# Fitting a Minibinder to a Greasy, Charge-Rimmed Helix of SurA

An exposed helix offers a binder little to wrap around. This one, in the PpiC domain of the chaperone SurA from Baumannia cicadellinicola subsp. Homalodisca coagulata, displayed leucine, phenylalanine and methionine between clusters of charged residues. The problem was to cover that greasy middle without depriving its polar neighbors of partners.

Target: NTTFNLSHMLIPLPEKPSRKQKNEAEALALFLMAQSEKQNDFRELAIKYSTDTQMLNSFSMIGIQHTKLPLILAKHLYGAQKGSVIGPIYSDIGIHILKVHD

Starting 77-residue minibinder: SSKAVSKFATELEGLVKEAFENRDDKAGLEKIAKQVDKLIAKASKEAKKSKDAGQIKNIITILRQLRRLIQNLIEEN

Computed backbone of the complex, before any changes:
Amino acid sequence: NTTFNLSHMLIPLPEKPSRKQKNEAEALALFLMAQSEKQNDFRELAIKYSTDTQMLNSFSMIGIQHTKLPLILAKHLYGAQKGSVIGPIYSDIGIHILKVHD
Amino acid sequence: SSKAVSKFATELEGLVKEAFENRDDKAGLEKIAKQVDKLIAKASKEAKKSKDAGQIKNIITILRQLRRLIQNLIEEN
């Protein structure tokens, strides 16, 4: 029974985004992942980089069992190391980024 | 965790910013792609000898994702 301490970020996208919307959101995701490698906190990043037209969502999941995570996220955590920043993960609501703390 | 990881992460951050700022400039994007390729090579050499190899490999993974994004942007222009 594997448990994780995770931070999660969502960069929202509409269900059928344009190619431009996808590319810009991916660029933002890669930028935020780079910031997280410099030990910046996801909550602080969401506050700093949200705009009037792009609200970033962040929350933490402490002691979450692998089997309790949505499959779209859980499948990216197999073999993940402590400190890993994982993403971009596409879904019908946007791009997800995960950080594994423990 | 080391200064090497922070240095590569800072360079990655800069290249992502440049790619976004130059997203409508095909020639600029081609130049940035070459810079990304060079950084991947540099980080790969460091990963072979560093205690922080896992963290550097994470950065390399992100650099490869950036390389694919840059190619998509080039093709759209």

All structures and binding changes here were computed by a model, not measured. Each mutant was built on the best binder so far, the working design, and compared with it. Swaps always refer to the binder and were discarded unless described as kept.

## 1. E13D

Binder Glu13, in helix 1, touched target Phe31, hydrogen-bonded to Gln35 and formed a salt bridge with Lys38. The computed verdict on E13D was strongly detrimental. The model could not place the mutant reliably. Aspartate retained the charge but was one carbon shorter, suggesting that reach mattered.

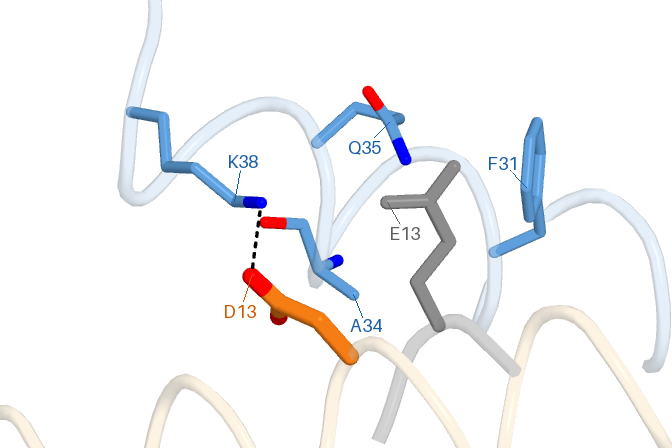
E13D, with the old side chain in gray, the new in orange, and target Phe31, Gln35 and Lys38 in blue. In every panel, a dashed line is a polar contact in that particular model; some don't hold up in repeat predictions, and the text doesn't count them.

## 2. R23Y

Arg23, in a binder loop, formed a salt bridge with target Glu24. By the model's reckoning, R23Y made a far weaker binder. Tyrosine only grazed target Lys20, and binder Leu69 left target Leu30. Losing the charge pair probably contributed.

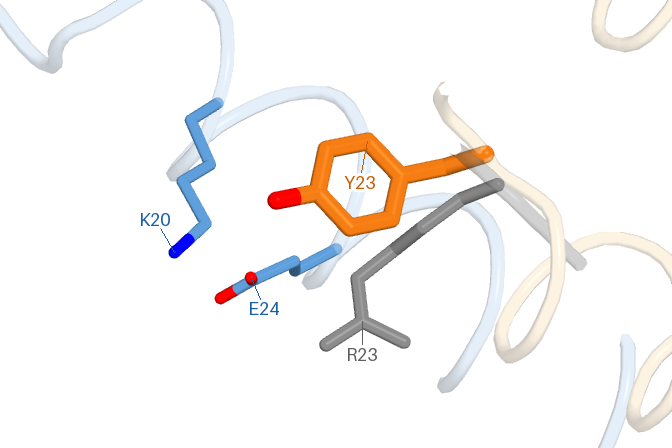
R23Y beside target Lys20 and Glu24.

## 3. E13Q + E76G

Binder Glu13 engaged target Phe31, Gln35 and Lys38, while Glu76, in binder helix 3, met target Arg19 and Asn23. The modelled interface after both swaps was plausibly much less stable. Glutamine held only Gln35 and glycine held nothing steadily, although binder Thr10 gained a hydrogen bond to target Lys38. Either lost acid could have been responsible.

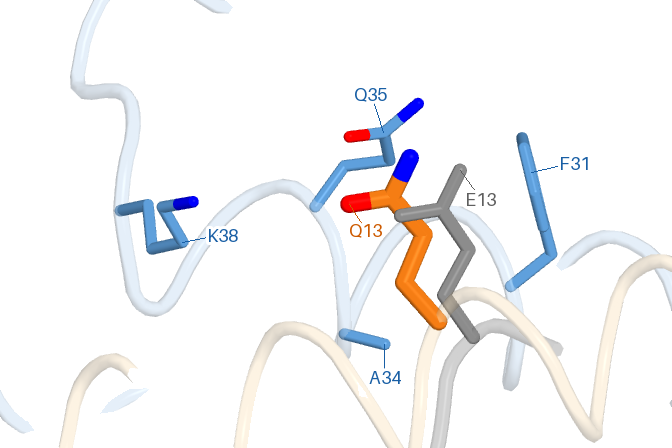
E13Q beside target Phe31, Gln35 and Lys38.

## 4. V16I

Val16, in binder helix 1, rested against target Ala27, Leu30 and Phe31. With V16I installed, the binder was predicted to be superior, and the swap was kept. Isoleucine touched Leu30 and Phe31. Elsewhere, binder Thr10 hydrogen-bonded to target Lys38, and binder Leu69 left Leu30. The extra carbon may have covered the greasy patch more snugly, though the contacts alone did not explain the gain.

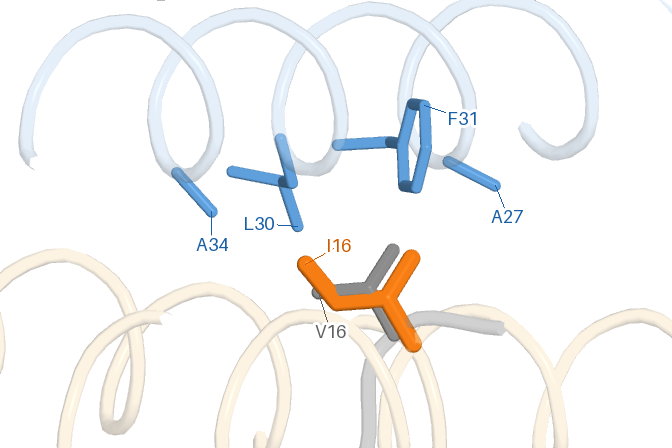
V16I beside target Ala27, Leu30 and Phe31.

## 5. K17W + I62L

Binder Lys17, in helix 1, lay against target Phe31, and binder Ile62, in helix 3, against target Leu30 and Met33. The pair was predicted to be a large setback. Tryptophan found no lasting contact, leucine retained only Met33, and binder Gln65 lost its hydrogen bond to the backbone of target Gly87. Fit apparently mattered more than greasiness, but neither swap was tested alone.

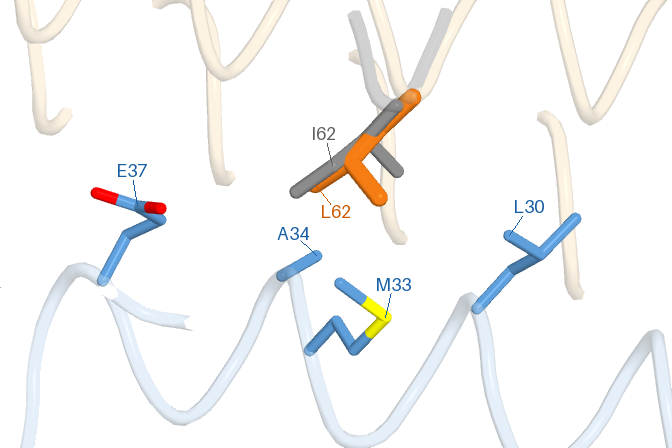
I62L beside target Leu30 and Met33.

## 6. F20R + L69R

Phe20, in binder helix 1, touched target Glu24, while Leu69, in binder helix 3, touched target Asn23, Glu26 and Ala27. Carrying both arginines, the modelled complex appeared far less stable. No dependable arrangement emerged. Despite the nearby acids, these positions may have needed nonpolar packing.

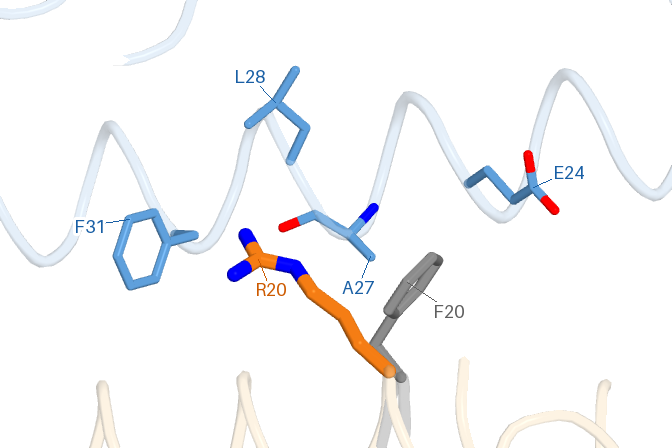
F20R laid onto the earlier pose, with target Glu24, Ala27 and Phe31.

## 7. K3P + N58R

Binder Lys3, early in helix 1, had no regular target partner, and binder Asn58, in helix 3, only brushed target Glu37. The computed verdict was beneficial, and both swaps were kept. Arg58 formed a salt bridge with target Glu37, leaned on Ser84 and hydrogen-bonded to the Gly83 backbone, although binder Ile59 left Glu37. Proline stayed off the interface, so arginine, spanning the target's helix and strand, was the likelier but unproven contributor.

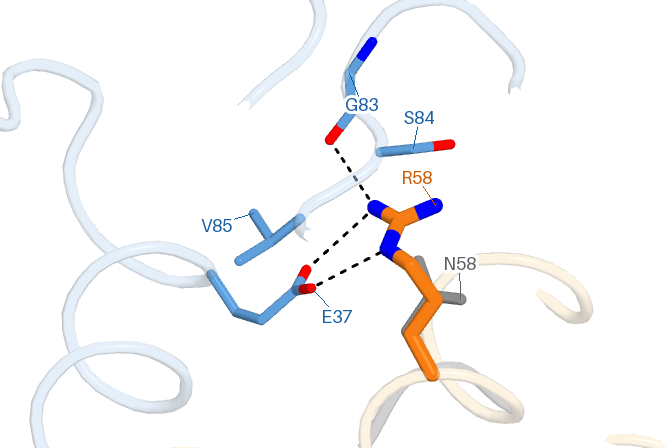
N58R beside target Glu37, Gly83 and Ser84.

## 8. A9Q + K17E

In binder helix 1, Ala9 touched target Lys38 and Lys17 touched target Phe31. By the model's reckoning, this mutant bound far more weakly. Gln9 skimmed target Glu37, while Glu17 bonded to target Gln35 and Lys38. The binder shifted, bringing its Glu13 near target Glu37. The new acid may have competed for Glu13's partners, forcing like charges together.

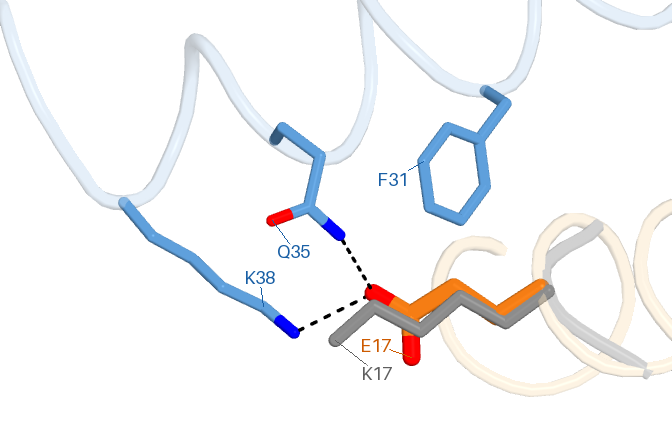
K17E with target Phe31, Gln35 and Lys38, the old binder laid onto the new pose.

## 9. R23F + R58K

Binder Arg23 and Arg58 formed salt bridges with target Glu24 and Glu37, respectively. The predicted interface after these swaps was plausibly much less stable. Phenylalanine lay against target Asn23 and Glu24, while lysine touched Glu37 but missed the strand. Both bridges vanished, and either loss could have mattered.

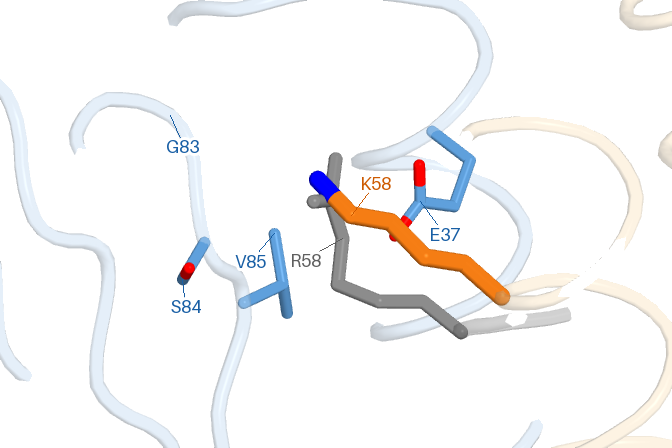
R58K beside target Glu37, Gly83 and Ser84.

## 10. A9M + I62L

Binder Ala9 met target Lys38, and binder Ile62 covered target Leu30 and Met33. With both swaps installed, the binder was expected to be greatly inferior. Methionine reached target Ala34 and Glu37, binder Leu12 lost Ala34, and Leu62 again missed Leu30. Crowding by methionine or leucine's different branching might have explained the decline.

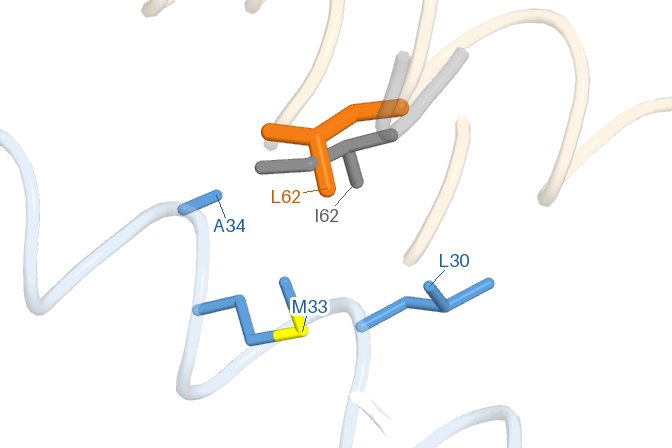
I62L beside target Leu30, Met33 and Ala34.

## 11. E13L

Binder Glu13 still lay against target Phe31 and bonded to Gln35 and Lys38. E13L was likely a severe setback, according to the model. The mutant had no trustworthy placement, presumably because leucine could supply neither polar bond.

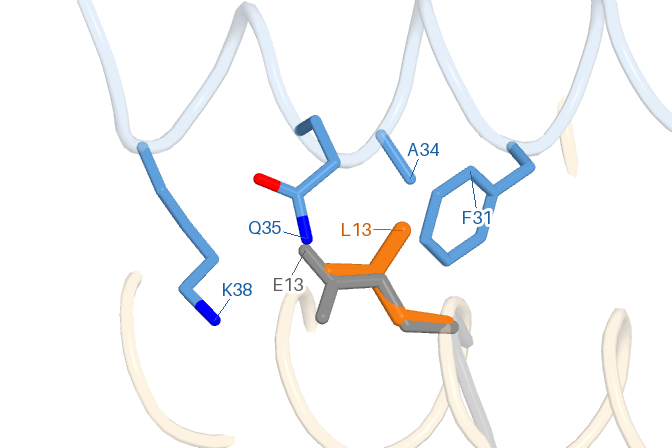
E13L laid onto the earlier pose, with target Phe31, Gln35 and Lys38.

## 12. I16W + E76I

Binder Ile16 covered target Leu30 and Phe31, while binder Glu76 bonded to target Arg19 and Asn23. Carrying these swaps, the computed complex appeared much less stable. Its geometry was uncertain. Tryptophan may have overfilled the center, and isoleucine could not replace the acid's bonds.

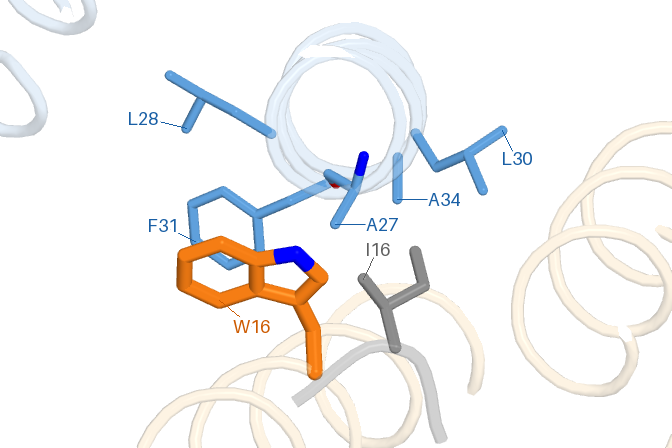
I16W beside target Ala27, Leu30 and Phe31.

## 13. A9I + G54D

Binder Ala9 touched target Lys38, while Gly54, in binder helix 3, had no consistent contact. The predicted effect was beneficial, and both swaps were kept. Ile9 lay against target Glu37 and Lys38, and Asp54 grazed target Gln81. Binder Gln55 gained hydrogen bonds to target Glu37, while binder Thr10 lost its bond to Lys38. Compact, branched isoleucine may have suited the carbon stems of those charged residues, though its effect was not isolated.

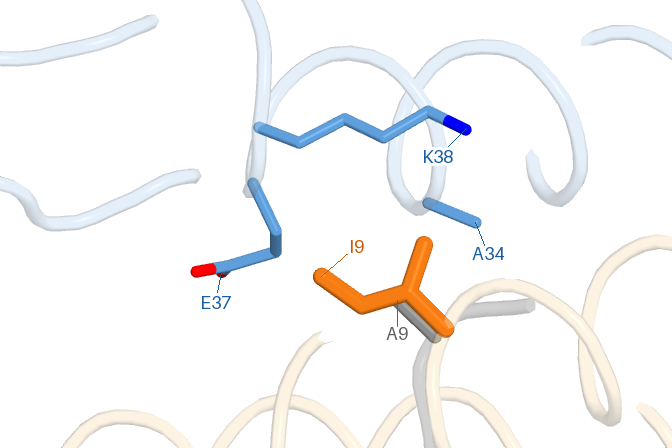
A9I beside target Ala34, Glu37 and Lys38.

## 14. E13Y + L69H

Binder Glu13 bonded to target Gln35 and Lys38, and binder Leu69 sat against target Asn23, Glu26 and Ala27. The model reckoned this mutant a far weaker binder and could not position it with confidence. Removing the acid again was a plausible cause, although polar histidine could also have hurt.

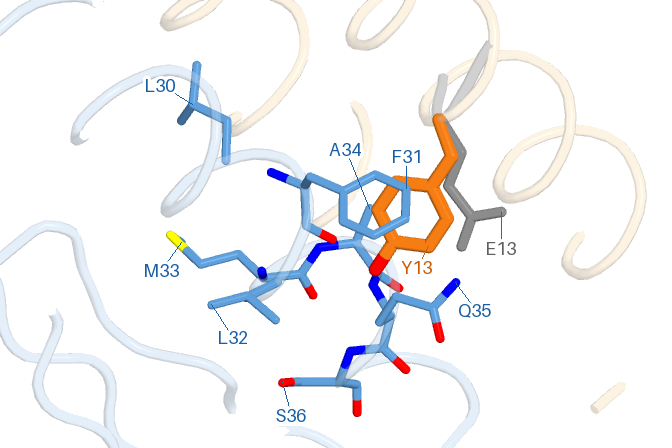
E13Y laid onto the earlier pose, with target Phe31, Ala34 and Gln35.

## 15. T10D + E76D

Thr10, in binder helix 1, now lacked a steady partner, while binder Glu76 bonded to target Arg19 and Asn23. The modelled interface after these swaps was plausibly as stable as before. Asp76 preserved both bonds, and Asp10 formed a salt bridge with target Lys38. The new bridge perhaps only repaid the cost of shedding water.

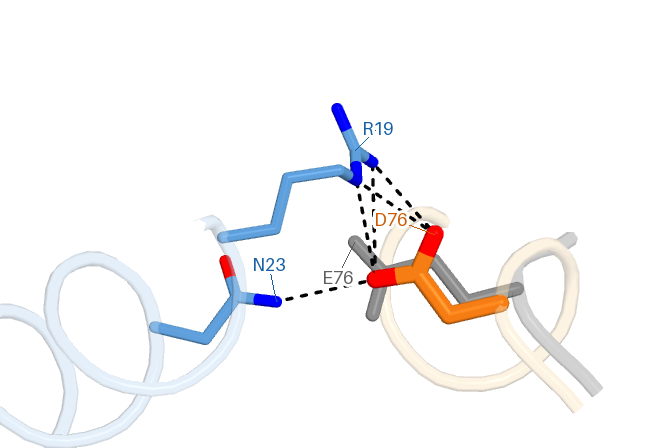
E76D beside target Arg19 and Asn23.

## 16. I62S

Binder Ile62 rested on target Leu30 and Met33. With I62S installed, the binder was predicted to be inferior. Serine scarcely reached either, and binder Arg58 lost its packing against target Glu37. A small polar group probably left the greasy surface poorly covered.

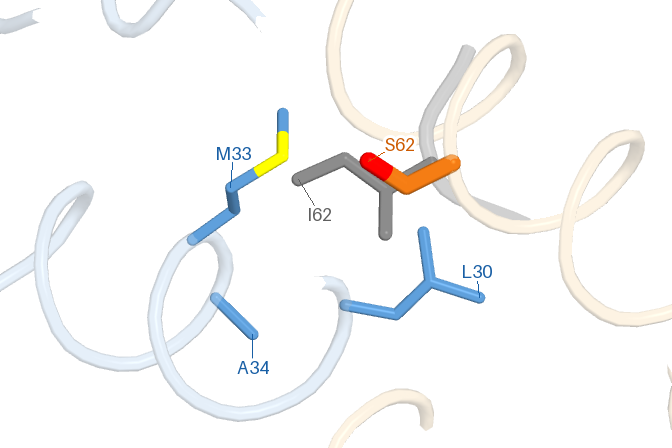
I62S beside target Leu30, Met33 and Ala34.

## 17. I16V + R58H

Binder Ile16 touched target Leu30 and Phe31, while binder Arg58 linked target Glu37, Gly83 and Ser84. The pair was predicted to be a major setback. Valine held only Phe31, and histidine merely brushed Glu37 and Ser84. Both side chains were shorter, so lost reach at either could have contributed.

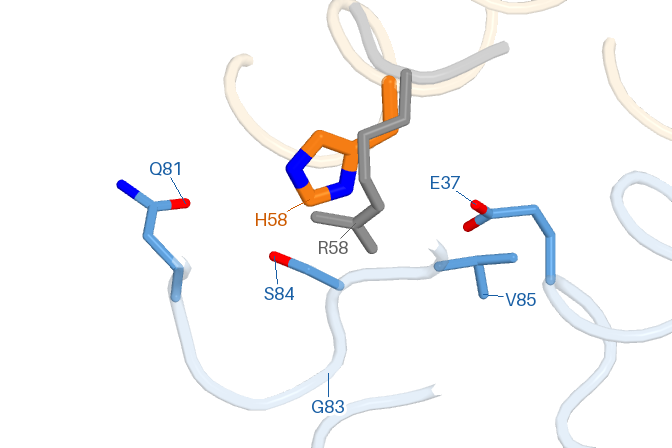
R58H beside target Glu37, Gly83 and Ser84.

## What the predictions favored

The best design carried K3P + A9I + V16I + G54D + N58R. It had a confidently modelled interface and was predicted to bind far better than the starting design.

Final sequence: SSPAVSKFITELEGLIKEAFENRDDKAGLEKIAKQVDKLIAKASKEAKKSKDADQIKRIITILRQLRRLIQNLIEEN

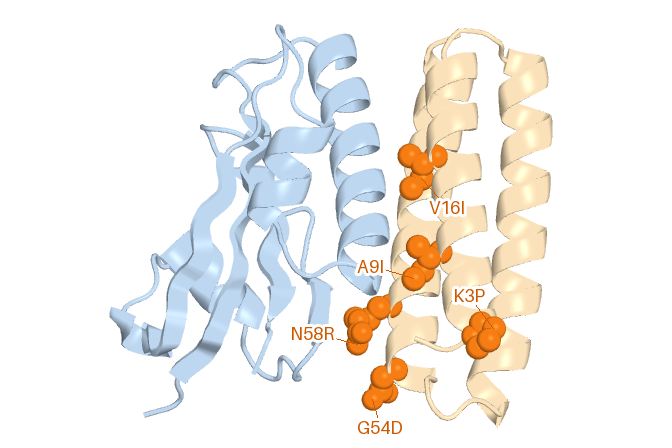
The final complex, with the target pale blue, the binder pale orange and changed side chains as orange spheres.

The predictions favored a nonpolar center, with binder Ile16 and Ile62 covering target Leu30, Phe31 and Met33, supported by binder Ile9, Leu12, Phe20, Leu66 and Leu69. At the rim, they favored charges with suitable reach: above all binder Glu13 for target Gln35 and Lys38, and probably binder Arg58 for target Glu37 and the adjacent strand. Either acid appeared to serve at binder position 76. Binder Arg23 fared better than tyrosine, although its salt bridge was not among the final contacts.

The predictions argued against shortening or neutralizing binder Glu13 and against a small polar residue at 62. Less certainly, because those swaps came in pairs, they also disfavored great bulk at 16, an acid at 17, leucine at 62, and charged or polar side chains at 20 and 69.